# Substitutions in a minibinder against an AsnC family transcriptional regulator

The target was an AsnC family transcriptional regulator from Roseobacteraceae.

Target sequence: MLDDIDRRILRQFQAEPSLSVSELADRARVTPAMCWRRLEKMESNGVILGQEAIIDWAALGYAVEVSLRFTLEKAEPRAFDEFLAEARKVPEVLEIQTFLGRVDVRLSVIAKDLAHYQSLYRDRILTLPHVADIEALMHIARIKSDKVLPV

Starting binder sequence: GKKKGEIELFLVLKYNKKTKKIAARVFKFEDDDDDDDEDLDELIEEVEEKLERIEERGERNDDINAFDAYMDAFKEFYEEFLRRRR

In silico complex, binder last:
């Protein structure tokens, strides 16, 4: 159960994970010793699962972004677990979201180009287990065309 | 507001694994007026016709052959789109 101190620390930590413990403690209005103990507790209890870098994938040469939406065959009791286990093995899958309703799972996928996406789909996406339906939304282009200036 | 006069293009591929049917559509989002790109509209219509033909001949498709055909048609559309905007 998280108390007020835990929540204050967590709010600051989530906003700036790169803060030192003393900086974080100052922002959360606790002593550094308290801050360190609470962070350690939250990591050991699984409240804090880790940290992630946010990377501009286009700068690394990944030009294709695809949202894949899956409906699964739900007759199998372990269909979700088996699908998720396999989806997590695909390096180009950056995010997995699960839903209640018509769409069961959404994957966020990156690829270097359309040819890379084509082979990725063939080799890794189409082979995911328990799939009933796939809908891919590929973002192809963003076009800016207005040049009107007030005179 | 974030973007004015911006056009976004999407390829939507839908695959049903039970029926083995694949459908594909290209569509455009515009945030205000739509009086700008007749050349783009024509190009989209051309690729939509190709996608429909692939869909119609596709009952002998396993997933791979149909998907490859859609992706080939779409790559051709994208290359022409880039060429026209150069």
């Amino acid at each position: 159960m998280l108390d007020d101190i835990d929540r204050r620390i967590l709010r600051q930590f989530q906003a700036e994970p790169s803060l030192s413990v003393s900086e974080l403690a100052d922002r959360a209005r606790v002593t550094p010793a308290m801050c360190w103990r609470r962070l350690e507790k939250m990591e050991s209890n699984g409240v804090i699962l880790g940290q992630e870098a946010i990377i501009d994938w286009a700068a690394l040469g990944y030009a294709v972004e695809v949202s894949l939406r899956f409906t699964l065959e739900k007759a199998e009791p372990r269909a979700f677990d088996e699908f998720l286990a396999e989806a997590r093995k695909v390096p180009e899958v950056l995010e997995i979201q699960t839903f209640l309703g018509r769409v069961d799972v959404r994957l966020s996928v990156i690829a270097k180009d359309l040819a890379h996406y084509q082979s990725l789909y063939r080799d890794r996406i189409l082979t995911l287990p328990h799939v009933a339906d796939i809908e891919a939304l590929m973002h192809i282009a963003r076009i800016k065309s207005d040049k009107v200036l007030p005179v | 507001g974030k973007k004015k006069g911006e056009i976004e293009l999407f390829l939507v591929l839908k695959y049903n694994k039970k029926t083995k049917k694949i459908a594909a559509r290209v569509f455009k989002f515009e945030d205000d007026d739509d009086d700008d790109d007749e050349d783009l509209d024509e190009l989209i219509e051309e690729v939509e016709e190709k996608l429909e033909r692939i869909e119609e001949r596709g009952e002998r498709n396993d997933d791979i052959n149909a998907f490859d055909a859609y992706m080939d048609a779409f790559k051709e559309f994208y290359e022409e789109f880039l060429r026209r905007r150069r």

All structures and effects on binding described here came from computational prediction, not laboratory measurement.

## I7L, D63V and D68N

This mutant was predicted to be deleterious. Its placement was uncertain, so only the old contacts offered clues. Binder I7 had paired its backbone with target I143, and binder D68 had bonded to target Q118 and R122. Asparagine cannot form the salt bridge to that arginine, one possible cost.

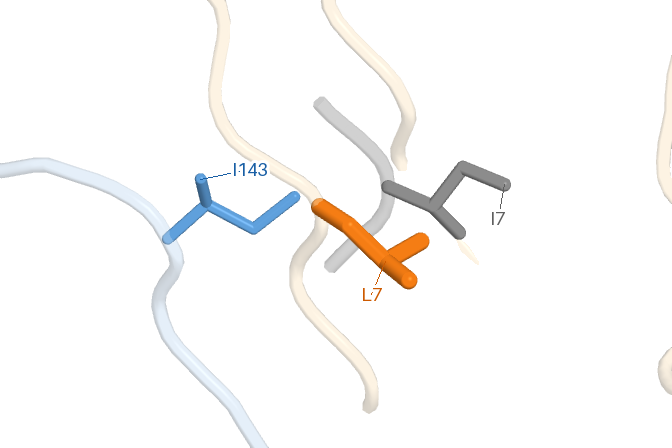
I7L beside target I143, with the old side chain in gray, the new one in orange and target residues in blue. Dashes in these pictures mark polar contacts in a single prediction; the description keeps to bonds found in a majority of the models.

## K14R and Y78I

The pair was inferior by the score and could not be docked reliably. Binder K14 had only grazed target D133, I134 and E135, whereas Y78, on the second helix, had rested against target L114 and I140. The shorter isoleucine may have covered that hydrophobic patch less well.

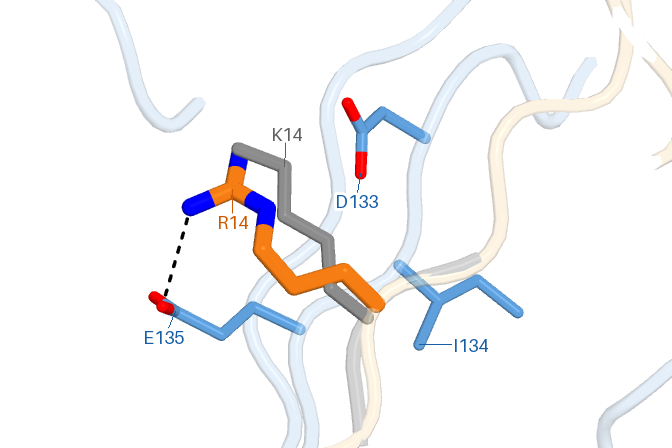
K14R near target D133, I134 and E135.

## E8D, L9F and L11G

These substitutions in the binder's first strand were computed to be unfavorable, leaving no dependable complex. Binder L9 and L11 had formed backbone hydrogen bonds along target M138, I140 and A141. Glycine removes a packing side chain and loosens strands, while phenylalanine adds bulk, so either could have disturbed the pairing.

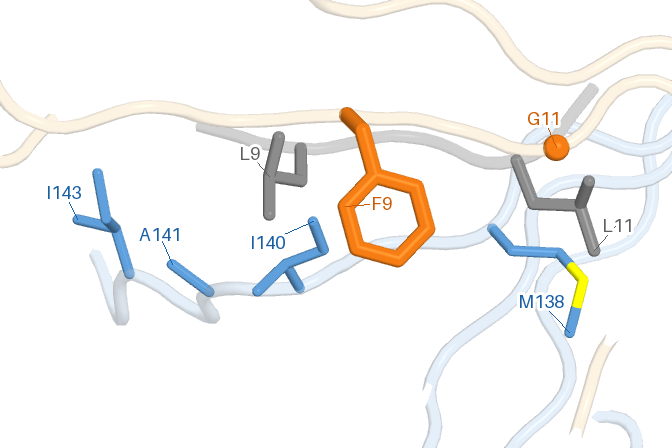
L9F and L11G opposite target M138, I140, A141 and I143.

## E6Q, F67L and R85D

The predicted effect was neutral, and the starting sequence remained the working design. Binder F67 had leaned on target Q118 and Y121, and binder E6 and R85 on target I143. With the mutant's position unresolved, contacts could not explain the tie.

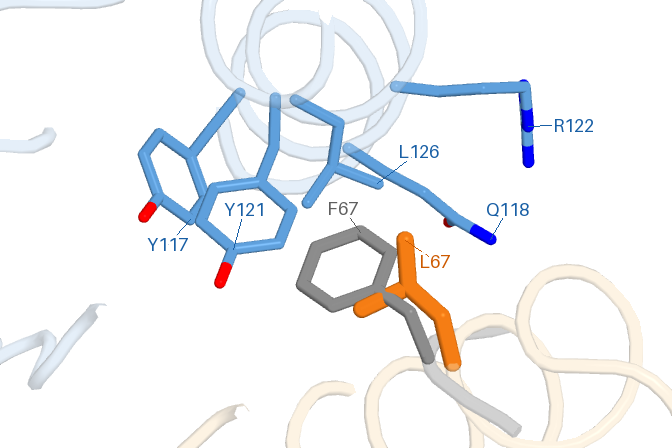
F67L near target Y117, Q118, Y121, R122 and L126.

## E6Q and M71L

By the score, this combination was inferior, again without a trustworthy pose. Binder M71 had reached from the second helix to target Q118, where branched leucine might fit less easily than flexible methionine. E6Q had also appeared in the preceding neutral mutant, weakly implicating M71L.

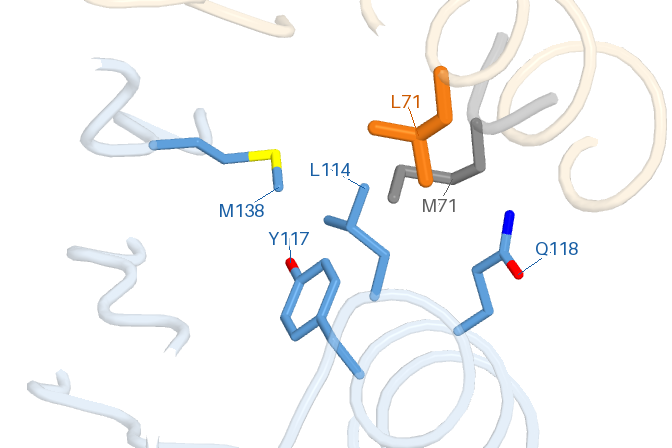
M71L near target L114, Y117, Q118 and M138.

## V12T, L13M and Y15V

This mutant was predicted to be beneficial and became the working design. Binder M13 and V15 preserved the backbone bonds to target A136 and I134, although the tyrosine's packing against target L126 and I134 disappeared. Binder T12 merely brushed the target. Elsewhere, binder E8 gained a salt bridge to target R142 and binder F27 met target L137, while binder F74 lost its contacts with target L114 and I140. Threonine and valine favor strands, which may have helped the pairing.

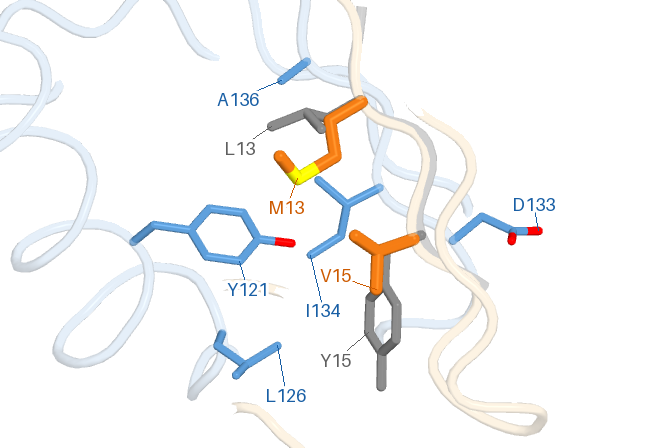
Y15V and L13M near target Y121, L126, D133, I134 and A136.

## L9M, F10W and F77H

These changes were computed to be strongly unfavorable and were discarded. Binder L9 had contacted target I140 and A141, binder F10 had covered target L137 and H139, and binder F77 had skimmed target I140. No reliable pose emerged, but tryptophan's bulk or histidine's polarity may have suited this largely hydrophobic surface poorly.

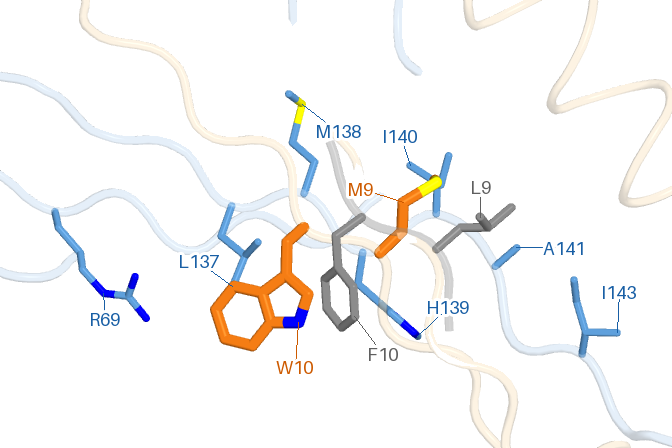
L9M and F10W laid onto the earlier pose, near target R69 and L137 through A141, plus I143.

## E8D, L9V and D36T

The trio was superior by the score and was carried forward. Binder D8 kept the salt bridge to target R142 and added a hydrogen bond to target H139, suggesting that the shorter acid fitted both. Binder V9 retained leucine's contacts with target I140 and A141, while loop position 36 of the binder still only grazed target K147. E8D's presence in an earlier unfavorable mutant showed how companions can obscure a substitution's effect.

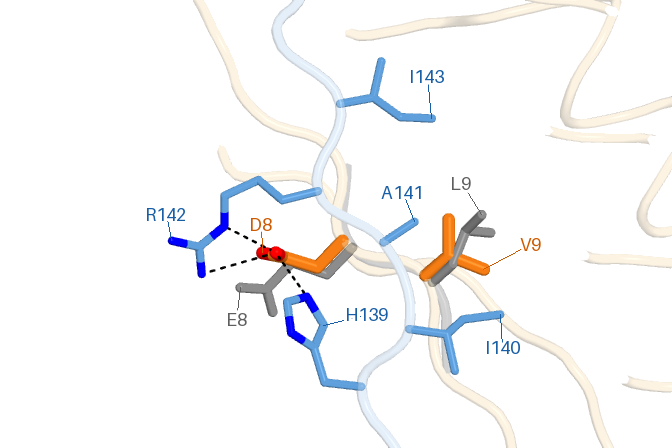
L9V and E8D along target H139, I140, A141, R142 and I143.

## L11V and F81L

Predicted to be beneficial, both substitutions entered the working design. Binder V11 held onto target M138 and I140 but gave up target L114. On the second helix, binder L81 kept target I143 and lost target A141. Binder L40 newly met target I143, and binder T36 bonded to target S145. Smaller side chains perhaps let this end of the interface settle closer.

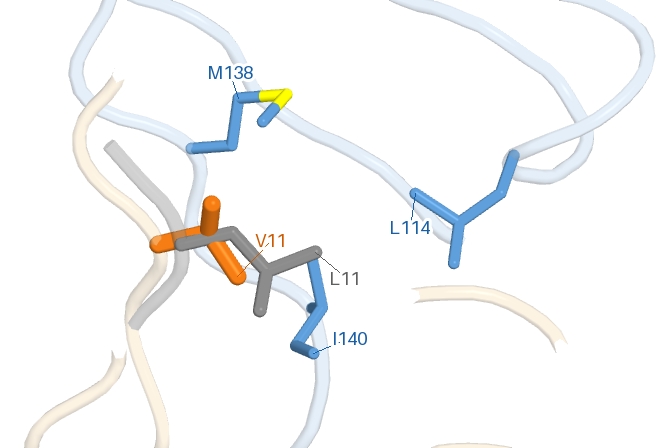
L11V beside target L114, M138 and I140.

## F74L, R85L and R86L

This set was computed to be favorable and was kept. Neither arginine at the binder's C-terminus had engaged the target firmly, but both leucines settled against target I143, as binder L81 lost that contact. Binder position 74 exchanged packing on target M138 for a faint touch of target L114, and the bond from binder T36 disappeared. Covering an isoleucine with nonpolar side chains plausibly helped, though no substitution was tested alone.

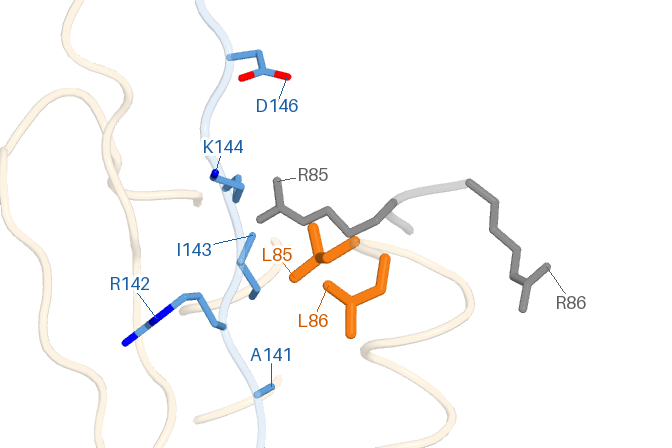
R85L and R86L near target A141, R142, I143, K144 and D146.

## E6D, K75I and L85M

The mutant was predicted to be neutral and was not adopted. Binder D6 lost the salt bridge to target R142 but bonded to the backbone of target S145, which binder G5 released. Binder I75 lacked lysine's hydrogen bond to target Q118, and binder M85 scarcely reached target I143. Gains and losses may have balanced.

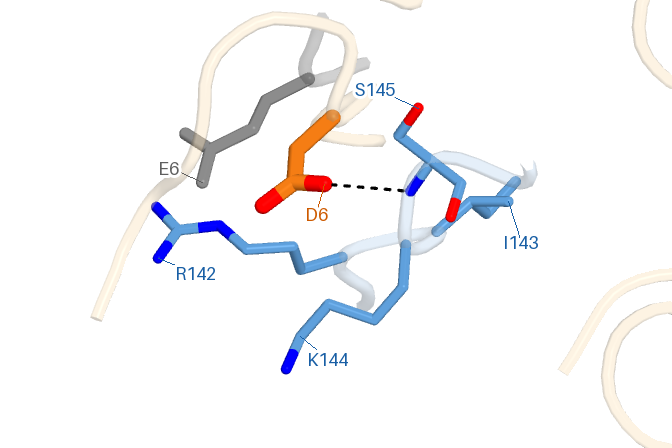
E6D near target R142, I143, K144 and S145.

## E38P, F67V and Y78K

By the score, this mutant was far inferior. Binder V67 still met target Y121 but no longer target Q118. Binder K78 shifted from target L114 to I140, and binder V9 lost its packing against target I140 and A141. Removing two aromatic rings probably weakened the helix's fit, while proline at binder position 38, though without steady target contact, may have affected the first helix.

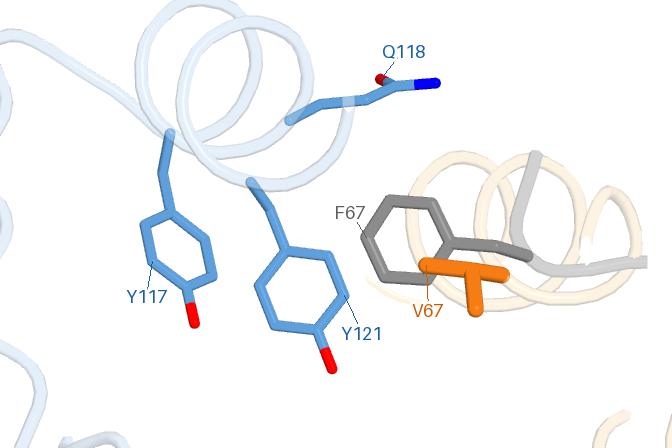
F67V beside target Y117, Q118 and Y121.

## F29E, D31S and D37N

These substitutions were computed to make no appreciable difference and were left behind. None of the original residues had held the target steadily. Binder N37, in a loop, now bonded to the backbone of target K144, and its neighbors bonded to target S145 and D146. Such peripheral hydrogen bonds may have done little more than replace bonds to water.

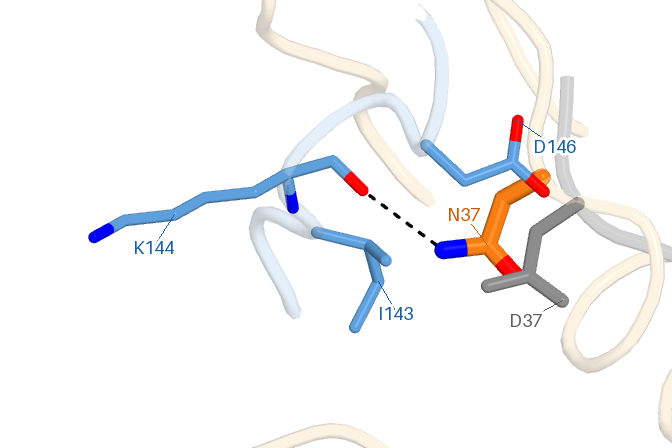
D37N near target I143, K144 and D146.

## K2N and Y78K

The prediction for this pair was deleterious. Binder position 2 had no stable target contact in either form, making Y78K the likelier cause. Binder K78 reached target L114 and I140, even bonding to the latter's backbone, but binder V9 again lost its side-chain contacts with target I140 and A141. The lysine seemed to gain contacts at the strand's expense.

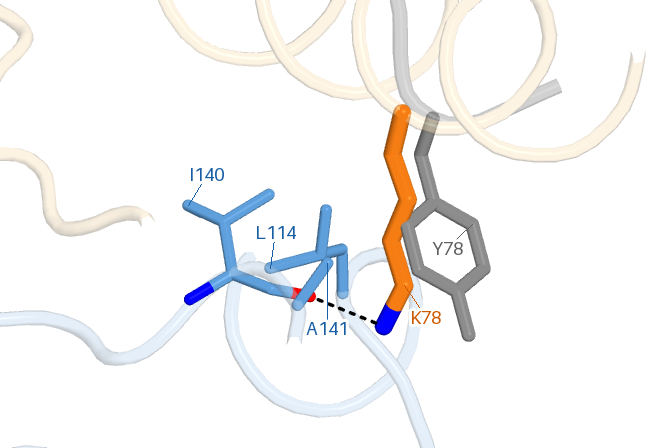
Y78K near target L114, I140 and A141.

## D35A and K75I

This mutant was level by the score, leaving the working design unchanged. Binder I75 preserved the packing against target L114 and A115 without bonding to target Q118, and binder position 35 stayed marginal. A second tie involving K75I suggested that the lysine's hydrocarbon portion mattered more than its charged tip.

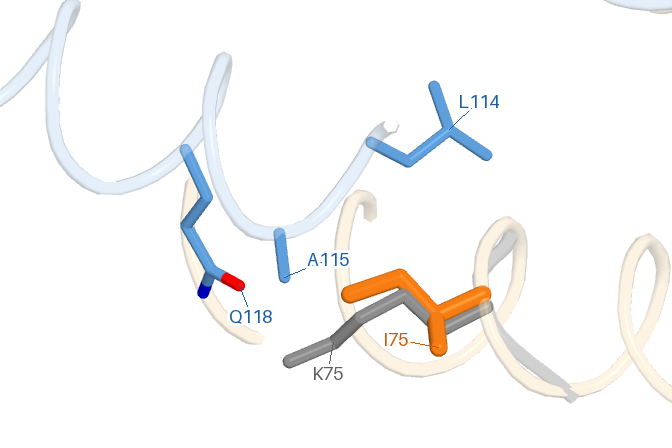
K75I beside target L114, A115 and Q118.

## I64V and Y78K

Together these were computed to be unfavorable. Binder V64, a carbon smaller than isoleucine, only skimmed target R122. Binder K78 again bonded to target I140 while binder V9 lost its packing there. That loss accompanied every Y78K mutant, strengthening the inference that lysine disturbed the strand's seating.

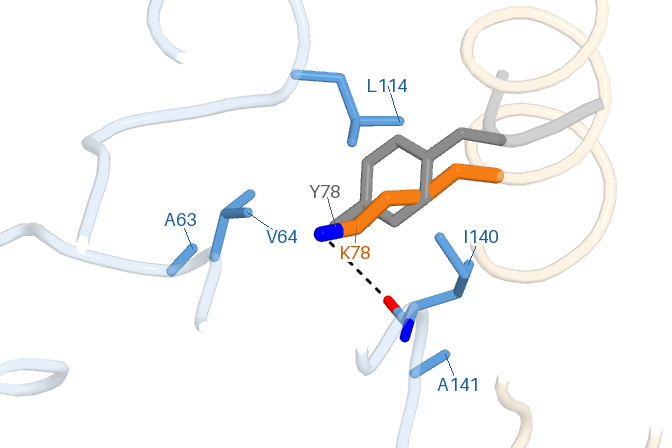
Y78K near target A63, V64, L114, I140 and A141.

## V11Y and L74Y

The two tyrosines were predicted to be highly deleterious. Binder Y11 kept valine's contacts, and binder Y74 spread across target L114, M138 and I140. However, binder V9, M71 and K75 lost packing against target A141, L114 and A115, respectively. Two large rings at the same patch probably crowded their neighbors away.

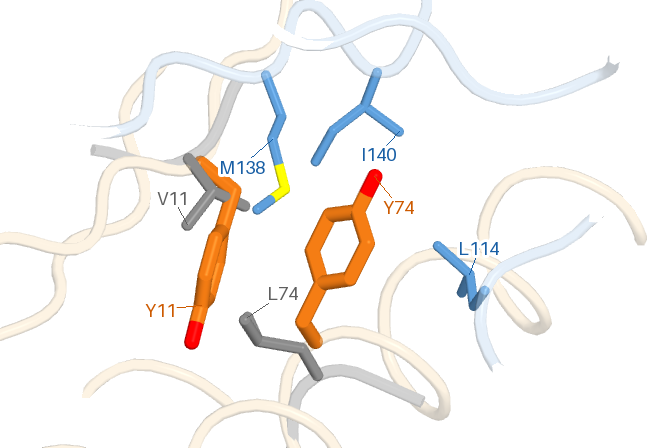
V11Y and L74Y beside target L114, M138 and I140.

## A24M, F29E and I64V

This combination proved inferior by the score. Binder positions 24 and 29, on the second strand, made no lasting target contact, and binder V64 lost hold of target R122. The shorter reach may have mattered, although effects on the binder's own fold could not be excluded.

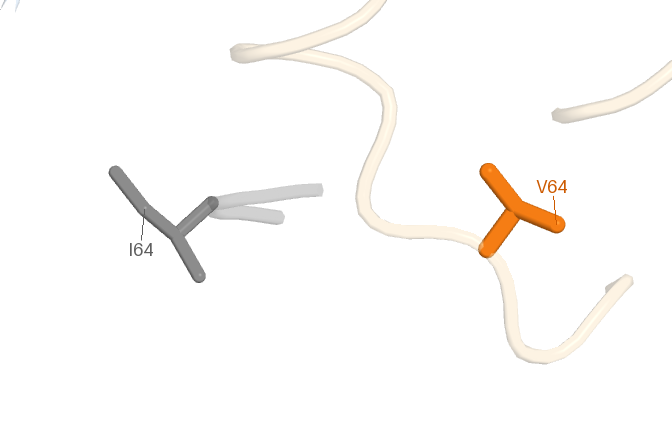
I64V, with the old binder laid onto the new pose and no target residue close enough to be drawn.

## I7M, D8Y and D35H

These substitutions were computed to be very unfavorable, and the complex could not be modelled with confidence. Binder I7 had paired with target I143, while binder D35 had been peripheral. Tyrosine removed the charge with which binder D8 had engaged target R142 beside H139, a plausible contributor.

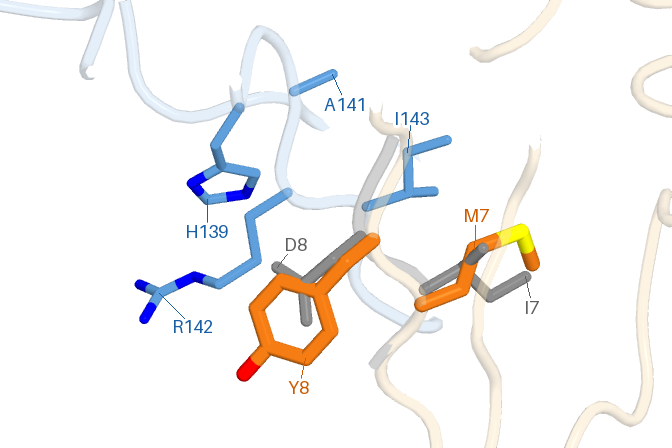
D8Y and I7M near target H139, A141, R142 and I143.

## What the predictions favor

The best design was the one completed by F74L, R85L and R86L. It was far superior to the start by the score, with a confidently predicted interface.

Final binder sequence: GKKKGEIDVFVTMKVNKKTKKIAARVFKFEDDDDDTDEDLDELIEEVEEKLERIEERGERNDDINAFDAYMDALKEFYEELLRRLL

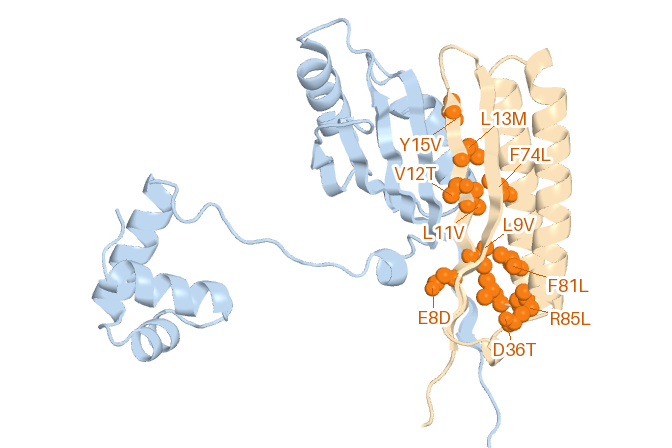
The whole final complex, target in pale blue and binder in pale orange, with side chains that differ from the start as orange spheres.

The predictions favor a binder strand, positions 5 to 17, whose backbone pairs with the target between A132 and S145. Compact valines suit binder positions 9, 11 and 15, with F10 covering target L137 and H139. Acids at binder positions 6 and 8 complement target R142.

Alongside, the models favor a mostly hydrophobic helix face: binder I64, F67, M71 and Y78 against target L114, Y117, Q118, Y121 and R122, with binder D68 bonding to target Q118 and R122. Binder position 75 tolerates lysine or isoleucine, and leucines at 85 and 86 suit target I143.

Since substitutions always came in groups, the warnings are inferences. The predictions discourage enlarging the strand residues at binder positions 8 to 11, placing tyrosines at both 11 and 74, shortening I64, and replacing Y78, especially with lysine.